# An antibody Fv interface with a helix-turn-helix domain protein

The target was a helix-turn-helix type 11 domain-containing protein from Gammaproteobacteria, possibly represented here by a single domain.

Target sequence: MGNHAWVERDDLMIFFLCKFGVENSPLSKQEIADKIGVSLGSVSYRIGNFNAINGVGSATNFAKLSLKVHEQYSNFSIQKLKAIAFT

Starting antibody Fv: VH: QVQLQQPGSELVRPGASVKLSCKASGYTFTRYGIHWVKQRPGQGLEWIGNIFSGSGITNYNEKFKRKATLTVDTSSNTAYMELSSLTSEDSAVYFCTVRGARYWGQGTSVTVSS VL: DVVMTQTPLSLPVSLGDQASISCRSSQSVVYSNGENFLHWYLQKPGQSPKLLIYKASSRASGVPDRFSGSGSGTDFTLKISRVEAEDLGVYFCSQNDYSSITFGGGTKLEIK

The two are predicted to dock like this:
Amino acid sequence: MGNHAWVERDDLMIFFLCKFGVENSPLSKQEIADKIGVSLGSVSYRIGNFNAINGVGSATNFAKLSLKVHEQYSNFSIQKLKAIAFT
Amino acid sequence: QVQLQQPGSELVRPGASVKLSCKASGYTFTRYGIHWVKQRPGQGLEWIGNIFSGSGITNYNEKFKRKATLTVDTSSNTAYMELSSLTSEDSAVYFCTVRGARYWGQGTSVTVSS
Amino acid sequence: DVVMTQTPLSLPVSLGDQASISCRSSQSVVYSNGENFLHWYLQKPGQSPKLLIYKASSRASGVPDRFSGSGSGTDFTLKISRVEAEDLGVYFCSQNDYSSITFGGGTKLEIK
């Protein structure tokens, strides 16, 4: 959590990491952090939003933007989400 | 405390439809999706689909896409699943579950009987 | 589609035995910050499934410490150090992918 103002494209990249994993991502975690303009720690913290939304664990705090992205894009294929998040 | 209240049983005829309810309490209904799960007697668990309670957006298992329709009523904190064109293969217990299957309703036993 | 395969299908035990149940996924479960979205449930006859272990190794509230989960990636194990009568029933693993849930076929823990 920094003073960065998260936007939908930022959370799309993060959601891609969550759903499809780093191994399927066109960018590493560090490259995503650089592209967003945040630290690697902030990327890891933002992943926590989507993990709280996905559900089974103890964490219950998450941003409204992350919830919106999860709901809107949860049924997108890897190819479709990759195109939207990384182009 | 999260609770998901389901009716205990439904007896229905082949070819008919049935609408199953899942009334939620103990959490903010619009923050989490509701999943539906089928279990035939002596069988495992099959995921049917989910509905995001806030947006109404649905995801379906392809096997159930022409069988099940998921809806929500946010004014009553209730999720619904309608099963159409019932056959004996649809006789099962149907669970609703929330928070990625952390909390479960007790299930509704549907019996399709000629 | 992810396929979850449990072994064995049936596990006969005597009370006090150690029990071990395996769950394998056809694909790596999704990693987020090193977390495995692989969960274990016990379903007793006539009841709904009840969460035992979440994220591979974390015990849910009220679950005795004789239950432990381990594993990563595609191979996961649930162990019961000393089986008690209340532990009998069917055990399921599951995985979540942010929209859907996939369940294993189940393992019935029963008396010899």
């Amino acid at each position: 959590m920094g003073n960065h103002a998260w936007v939908e494209r930022d959370d799309l990249m993060i959601f891609f990491l969550c759903k499809f994993g780093v191994e399927n991502s066109p960018l590493s975690k560090q490259e995503i952090a650089d592209k967003i303009g945040v630290s690697l720690g902030s990327v890891s913290y933002r992943i926590g939003n989507f993990n709280a939304i996905n559900g089974v664990g103890s964490a219950t705090n998450f941003a409204k933007l992350s919830l919106k992205v999860h709901e809107q894009y949860s049924n997108f294929s890897i190819q479709k989400l990759k195109a939207i998040a990384f182009t | 405390q999260v609770q998901l209240q389901q009716p205990g049983s439904e007896l229905v005829r082949p070819g008919a439809s049935v609408k199953l309810s899942c009334k939620a309490s103990g959490y903010t209904f619009t923050r989490y999706g509701i999943h539906w799960v089928k279990q035939r007697p002596g069988q495992g668990l099959e995921w049917i689909g989910n509905i995001f309670s806030g947006s109404g957006i649905t995801n379906y298992n392809e096997k159930f896409k022409r069988k099940a329709t998921l809806t929500v009523d946010t004014s009553s904190n209730t999720a619904y699943m309608e099963l159409s064109s019932l056959t004996s293969e649809d006789s099962a217990v149907y669970f609703c579950t929330v928070r990625g299957a952390r909390y479960w309703g007790q299930g509704t036993s549907v019996t399709v009987s000629s | 589609d992810v396929v979850m395969t449990q072994t064995p299908l049936s596990l006969p035990v005597s009370l006090g035995d150690q029990a071990s149940i395996s769950c394998r996924s056809s694909q790596s479960v999704v990693y987020s910050n090193g977390e495995n979205f692989l969960h274990w449930y016990l379903q007793k006859p006539g009841q709904s499934p009840k969460l035992l272990i979440y994220k591979a190794s974390s015990r849910a509230s009220g679950v005795p410490d004789r239950f432990s989960g381990s594993g990563s990636g595609t191979d996961f194990t649930l162990k019961i150090s000393r089986v008690e009568a209340e532990d009998l029933g069917v055990y399921f693993c599951s995985q979540n992918d942010y929209s859907s849930i996939t369940f294993g076929g189940g393992t019935k823990l029963e008396i010899k």

The site comprised helical surfaces around target C18, N51 and H70, a loop running from G55 to F62, and the loop residues S74 and N75. Binder residues are labelled heavy or light and numbered sequentially along each chain; unlabelled residues belong to the target. All structures and outcomes were computational predictions, and no binding was measured. Each candidate was compared with the current lead, initially the starting design.

## Contacts around target F62, S74 and K19

The first candidate carried heavy R31->Y + light F37->E. The arginine had packed against F62 and hydrogen-bonded to the T60 backbone, while the phenylalanine had rested on N51. The pair rendered the binder neither more nor less potent in the prediction and was not retained. The tyrosine kept only the F62 contact, the glutamate grazed N51 and N54, and light D97 gained a salt bridge to K19, which may have offset the losses.

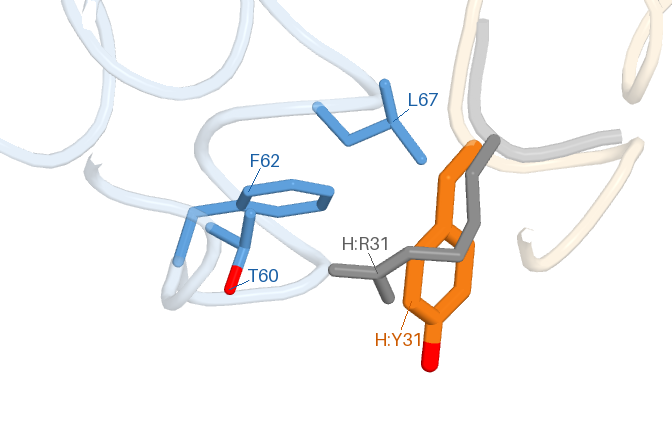
Heavy R31->Y beside target T60, F62 and L67, with the old side chain gray, the new one orange and target residues blue. The close-ups each come from a single predicted structure, whose polar contacts are dashed; the discussion ignores those that don't recur across predictions.

In heavy F52->I + light S32->D, the phenylalanine had lain against H70, E71 and S74, and the serine against I47. The predicted effect on binding, judged against the current lead, was a large reduction. No reliable binding arrangement emerged. Either the loss of a flat ring or a new charge beside nonpolar I47 could have been responsible.

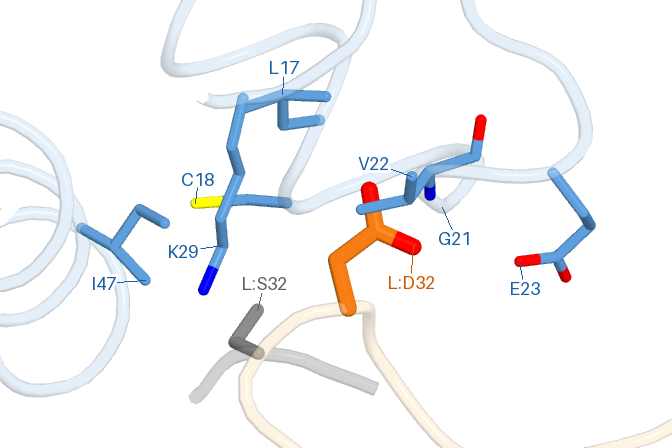
Light S32->D, overlaid on the earlier pose, near target C18, K29 and I47.

The next candidate, heavy F52->H, altered only the ring that met H70, E71 and S74. It was predicted to hurt binding severely, and the complex again could not be placed with confidence. Since histidine is also aromatic, the position probably depended on the size and hydrophobicity of phenylalanine.

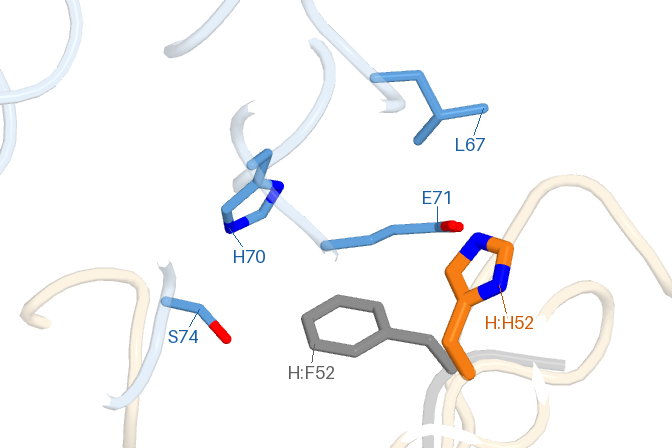
Heavy F52->H, overlaid on the earlier pose, near target H70, E71 and S74.

Heavy N59->T + light N96->E replaced one asparagine that hydrogen-bonded to S74 and N75 and another that skimmed N54 and V56. The computed effect on binding was strongly detrimental. The resulting pose was uncertain, but threonine may have lacked the necessary reach, or glutamate may have buried an unpaired charge.

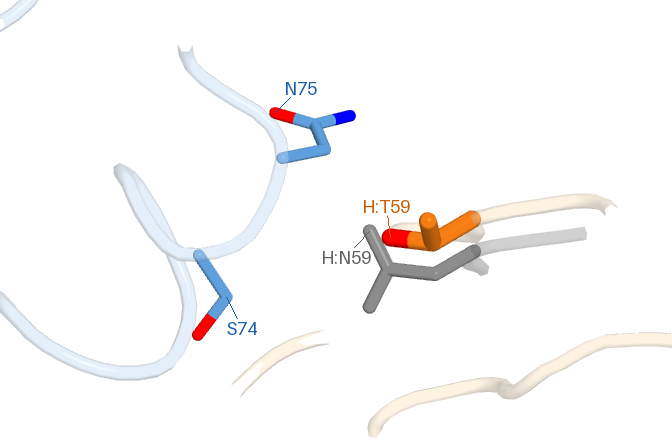
Heavy N59->T beside target S74 and N75.

Heavy Y32->H changed a ring that rested on F62. Introducing it increased the predicted affinity, and this candidate became the current lead. Histidine still lay against F62, while heavy R31 lost its bond to the T60 backbone, so the contacts did not explain the gain.

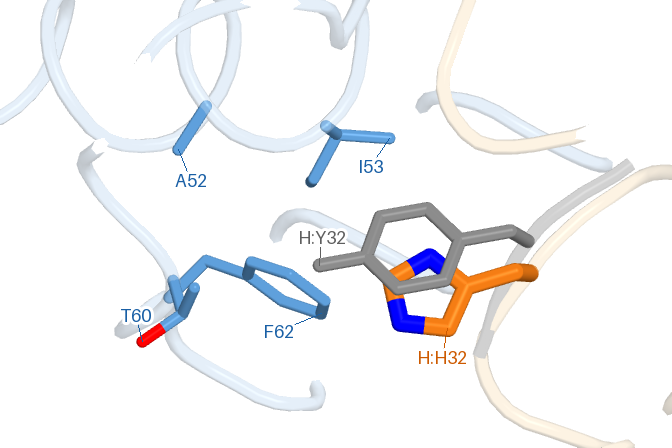
Heavy Y32->H among target A52, I53, T60 and F62.

Light D97->T replaced a residue whose backbone hydrogen-bonded to K19. It rendered the binder far less potent in the model, leaving no dependable pose. The aspartate's charge may have complemented K19, or branched threonine may have distorted the loop carrying the neighbouring light Y98.

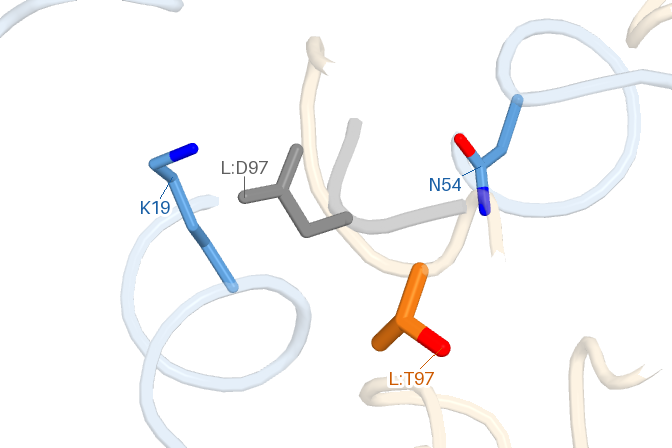
Light D97->T, overlaid on the earlier pose, near target K19 and N54.

## The target V56 loop and E71 helix

In heavy I57->K + heavy G100->L, the isoleucine had packed against E71 and Q72, and the glycine had only brushed N54, G55 and V56. Judged against the current lead, the modelled effect was a large reduction in binding. Lysine kept Q72 alone, leucine met N54, and V56 exchanged heavy R102 and light H39 for light F37 and light K55 as packing partners. Added bulk may have displaced the target loop, although the lost E71 contact could also have mattered.

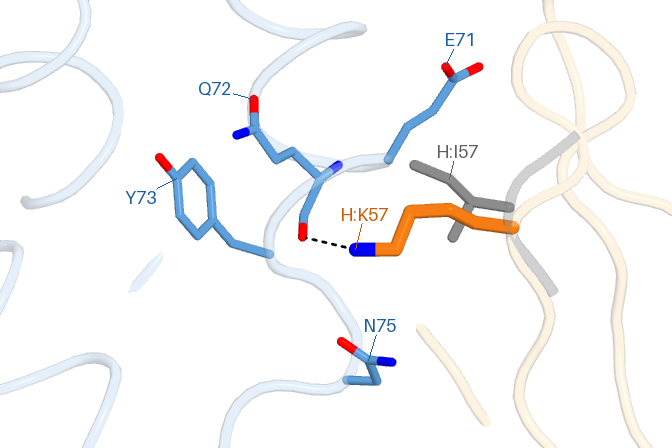
Heavy I57->K near target E71, Q72, Y73 and N75.

Heavy R99->N + heavy R102->Q replaced two CDR-H3 arginines. In the current lead both bonded to the G57 backbone, and the second also packed against V56 and bonded to its backbone. The pair was predicted to help binding and was carried forward. Both amides kept the bonds to G57, and glutamine still lay against V56. Light F37 gained contact with N54, while light L51 and light Y54 lost packing on V56 and G57, respectively. Less positive charge may have suited this uncharged loop, but neither replacement was tested alone.

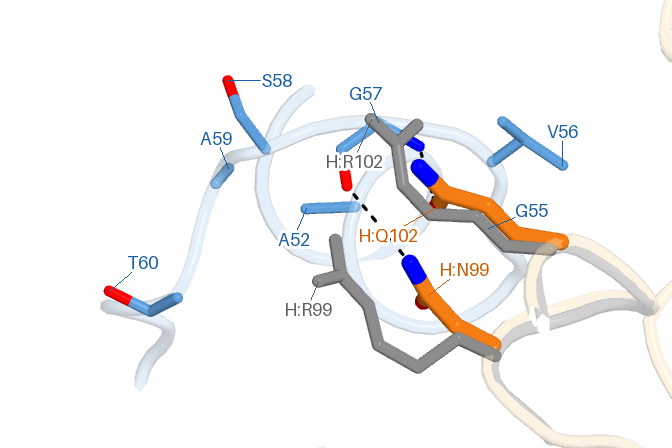
Heavy R99->N + heavy R102->Q along target residues G55 to T60.

Heavy S55->K replaced a serine that hydrogen-bonded to E71. Its predicted effect on binding was detrimental. Despite the opposite charge nearby, lysine found no stable partner. Light N33 lost its bonds to K29 and S44 and light E35 its bond to N51, although the light S32 backbone gained one to K29. These distant changes suggested that the long side chain had shifted the whole Fv.

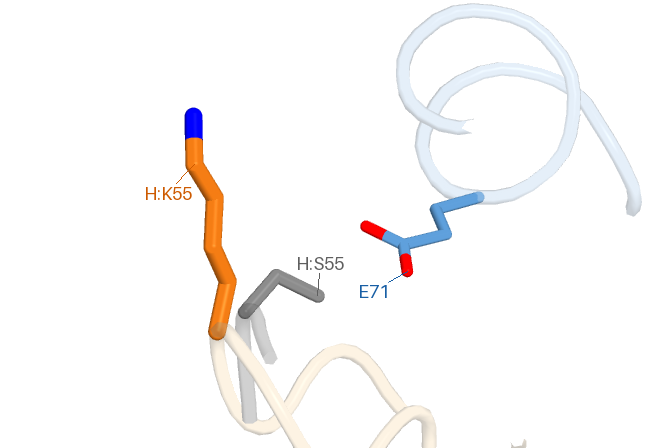
Heavy S55->K beside target E71.

Heavy N99->R + light S32->G restored arginine where asparagine had bonded to the G57 backbone, and removed a serine in marginal contact with C18, I47 and N51. Introducing the pair increased the computed affinity, making this candidate the current lead. Arginine reached the backbones of G57 and A59, and glycine formed a main-chain hydrogen bond with the C18 backbone. Heavy Q102 also gained packing on G57, and light N96 a bond to the G55 backbone. Glycine may have let CDR-L1 approach more closely while arginine spanned the target loop, though their contributions could not be separated.

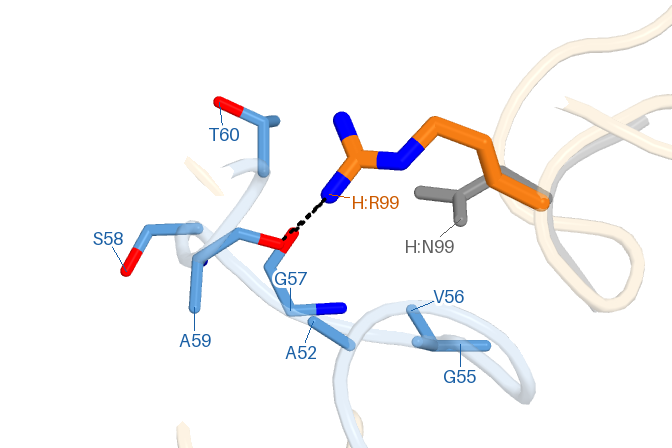
Heavy N99->R beside target G57, S58, A59 and T60.

Heavy G54->Y added a large ring where glycine had scarcely reached E71. It rendered the binder neither more nor less potent in the prediction and was not kept. Tyrosine lay across L67, K68 and E71, and the heavy S55 backbone gained a bond to E71, but heavy I57 lost its packing there. The gains and the loss may have cancelled.

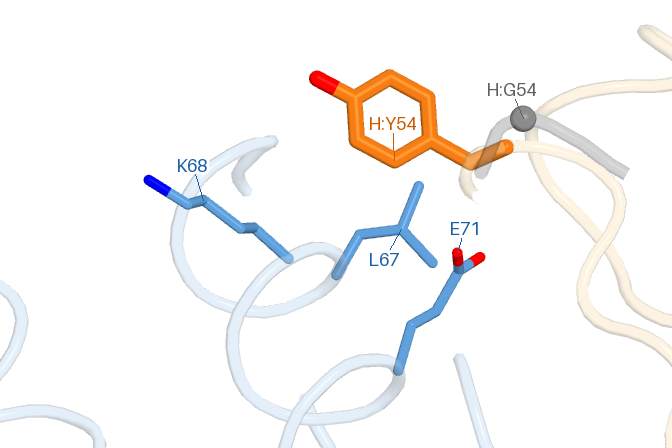
Heavy G54->Y near target L67, K68 and E71.

## The light-chain loops and flanking heavy-chain contacts

Light Y98->M + light S99->F altered adjacent CDR-L3 residues. The tyrosine had nestled among F15, C18, K19, F50, N54 and H70 and hydrogen-bonded to N51; the serine had bonded to K19 and touched S74. Relative to the current lead, the predicted effect was a reduction in binding. Methionine preserved the packing and phenylalanine met S74 and N75, but the bonds to N51 and K19 disappeared, as did that from heavy N59 to S74. Nonpolar contact apparently could not substitute for these polar interactions.

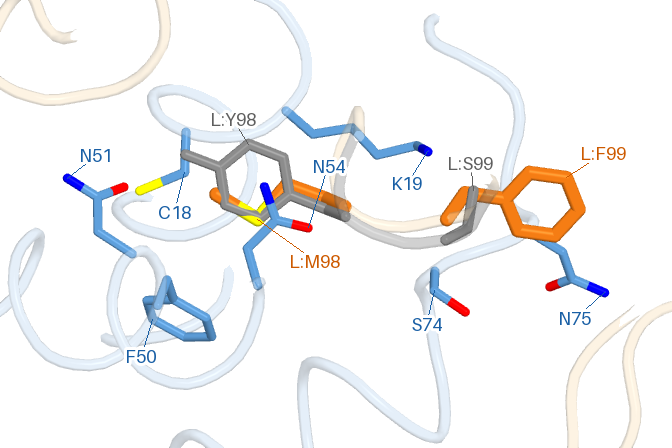
Light Y98->M + light S99->F among target C18, K19, F50, N51 and S74.

Light Y31->R concerned a residue at the fringe of C18 and K19. The replacement was predicted to hurt binding. Arginine remained peripheral, and although new interactions appeared, including a salt bridge from light D97 to K19, light G32 lost its bond to C18, heavy R31 its bond to F62, and heavy Q102 its packing on G57. The tyrosine may have contributed indirectly by shaping CDR-L1.

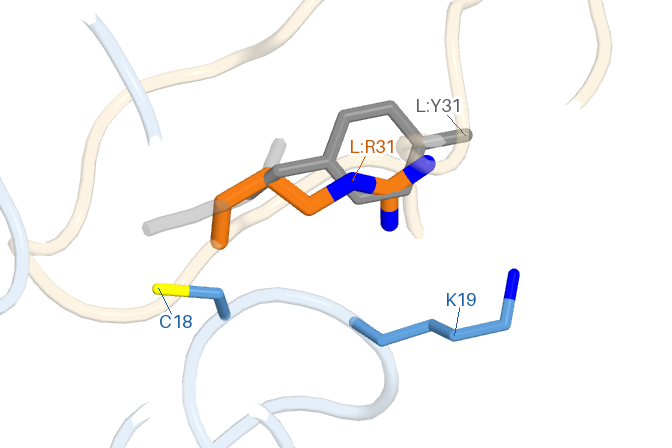
Light Y31->R beside target C18 and K19.

Heavy H32->F + light Y98->H changed the histidine against F62 and the tyrosine in the pocket lined by F15, F50 and H70. The modelled effect on binding was detrimental. Phenylalanine touched both T60 and F62. The new histidine bonded to N51 and H70 but no longer packed against H70, and the bond from light G32 to C18 was lost. The smaller ring may have underfilled the pocket, though removing the favorable heavy H32 could also have contributed.

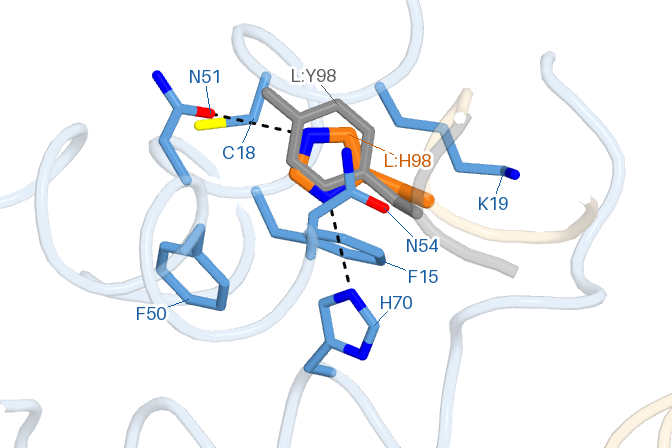
Light Y98->H among target F15, F50, N51, N54 and H70.

In heavy N59->F + light K55->R, the asparagine had bonded to S74 and N75, and the lysine had grazed V56. Introducing both left the predicted affinity essentially unchanged, and the current lead stood. Phenylalanine kept the packing on N75 without the hydrogen bonds, while arginine gained a possibly compensating bond to the V56 backbone.

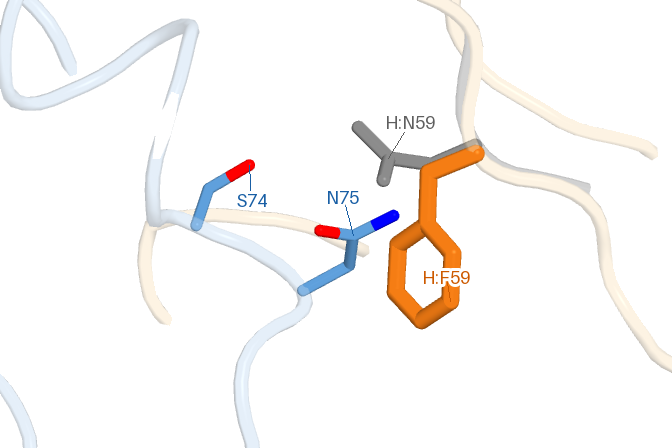
Heavy N59->F beside target S74 and N75.

Heavy Q102->L + light E35->D replaced a glutamine that lay against V56 and G57 and bonded to the G57 backbone, and a glutamate bonded to N51. The pair rendered the binder far less potent in the prediction. Aspartate kept the N51 bond, but leucine retained only V56, and light N96 lost bonds to N54 and G55. The missing amide was a plausible cause, although the shorter aspartate might also have strained the arrangement.

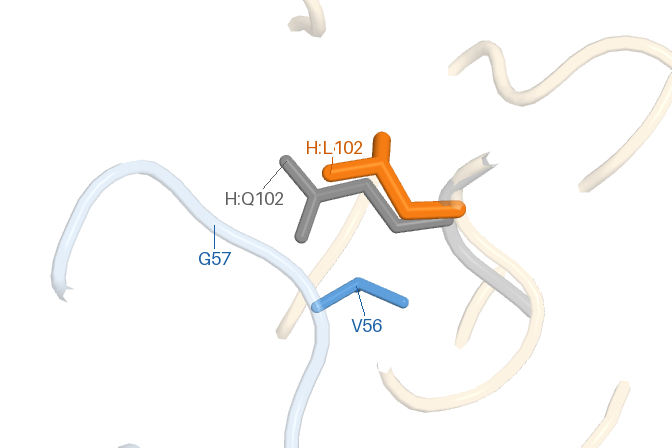
Heavy Q102->L beside target V56 and G57.

## The assembled interface

The best design overall carried heavy Y32->H + heavy R102->Q + light S32->G, with heavy position 99 returned to arginine. It was predicted to bind far better than the starting design, through a confidently modelled interface.

Final sequence: VH: QVQLQQPGSELVRPGASVKLSCKASGYTFTRHGIHWVKQRPGQGLEWIGNIFSGSGITNYNEKFKRKATLTVDTSSNTAYMELSSLTSEDSAVYFCTVRGAQYWGQGTSVTVSS VL: DVVMTQTPLSLPVSLGDQASISCRSSQSVVYGNGENFLHWYLQKPGQSPKLLIYKASSRASGVPDRFSGSGSGTDFTLKISRVEAEDLGVYFCSQNDYSSITFGGGTKLEIK

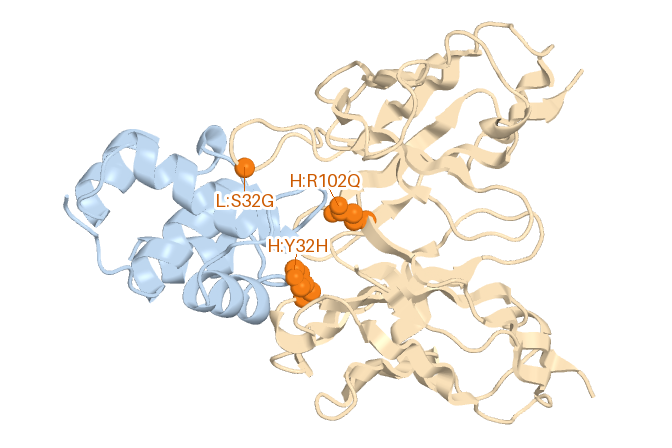
The final complex, with the target pale blue, the binder pale orange and side chains differing from the start as orange spheres.

The predictions favored an interface anchored by aromatic residues: tyrosine at light 98, filling the helical pocket and bonding to N51, and phenylalanine at heavy 52, against H70, E71 and S74. Along the target loop, they favored histidine at heavy 32 beside F62, and side chains that donate hydrogen bonds to backbone, best combined as arginine at heavy 99 and glutamine at heavy 102. Small residues suited heavy 55 and light 32, although the glycine was never tested alone. Light D97 and light Y31 were worth preserving despite their sparse contacts.

The predictions disfavored lysine at heavy 55, arginine at light 31 and smaller residues at heavy 52. On the weaker evidence of paired replacements, they also disfavored bulk at heavy 100 and the exchange of hydrogen-bonding groups for nonpolar ones at heavy 102, light 98 and light 99.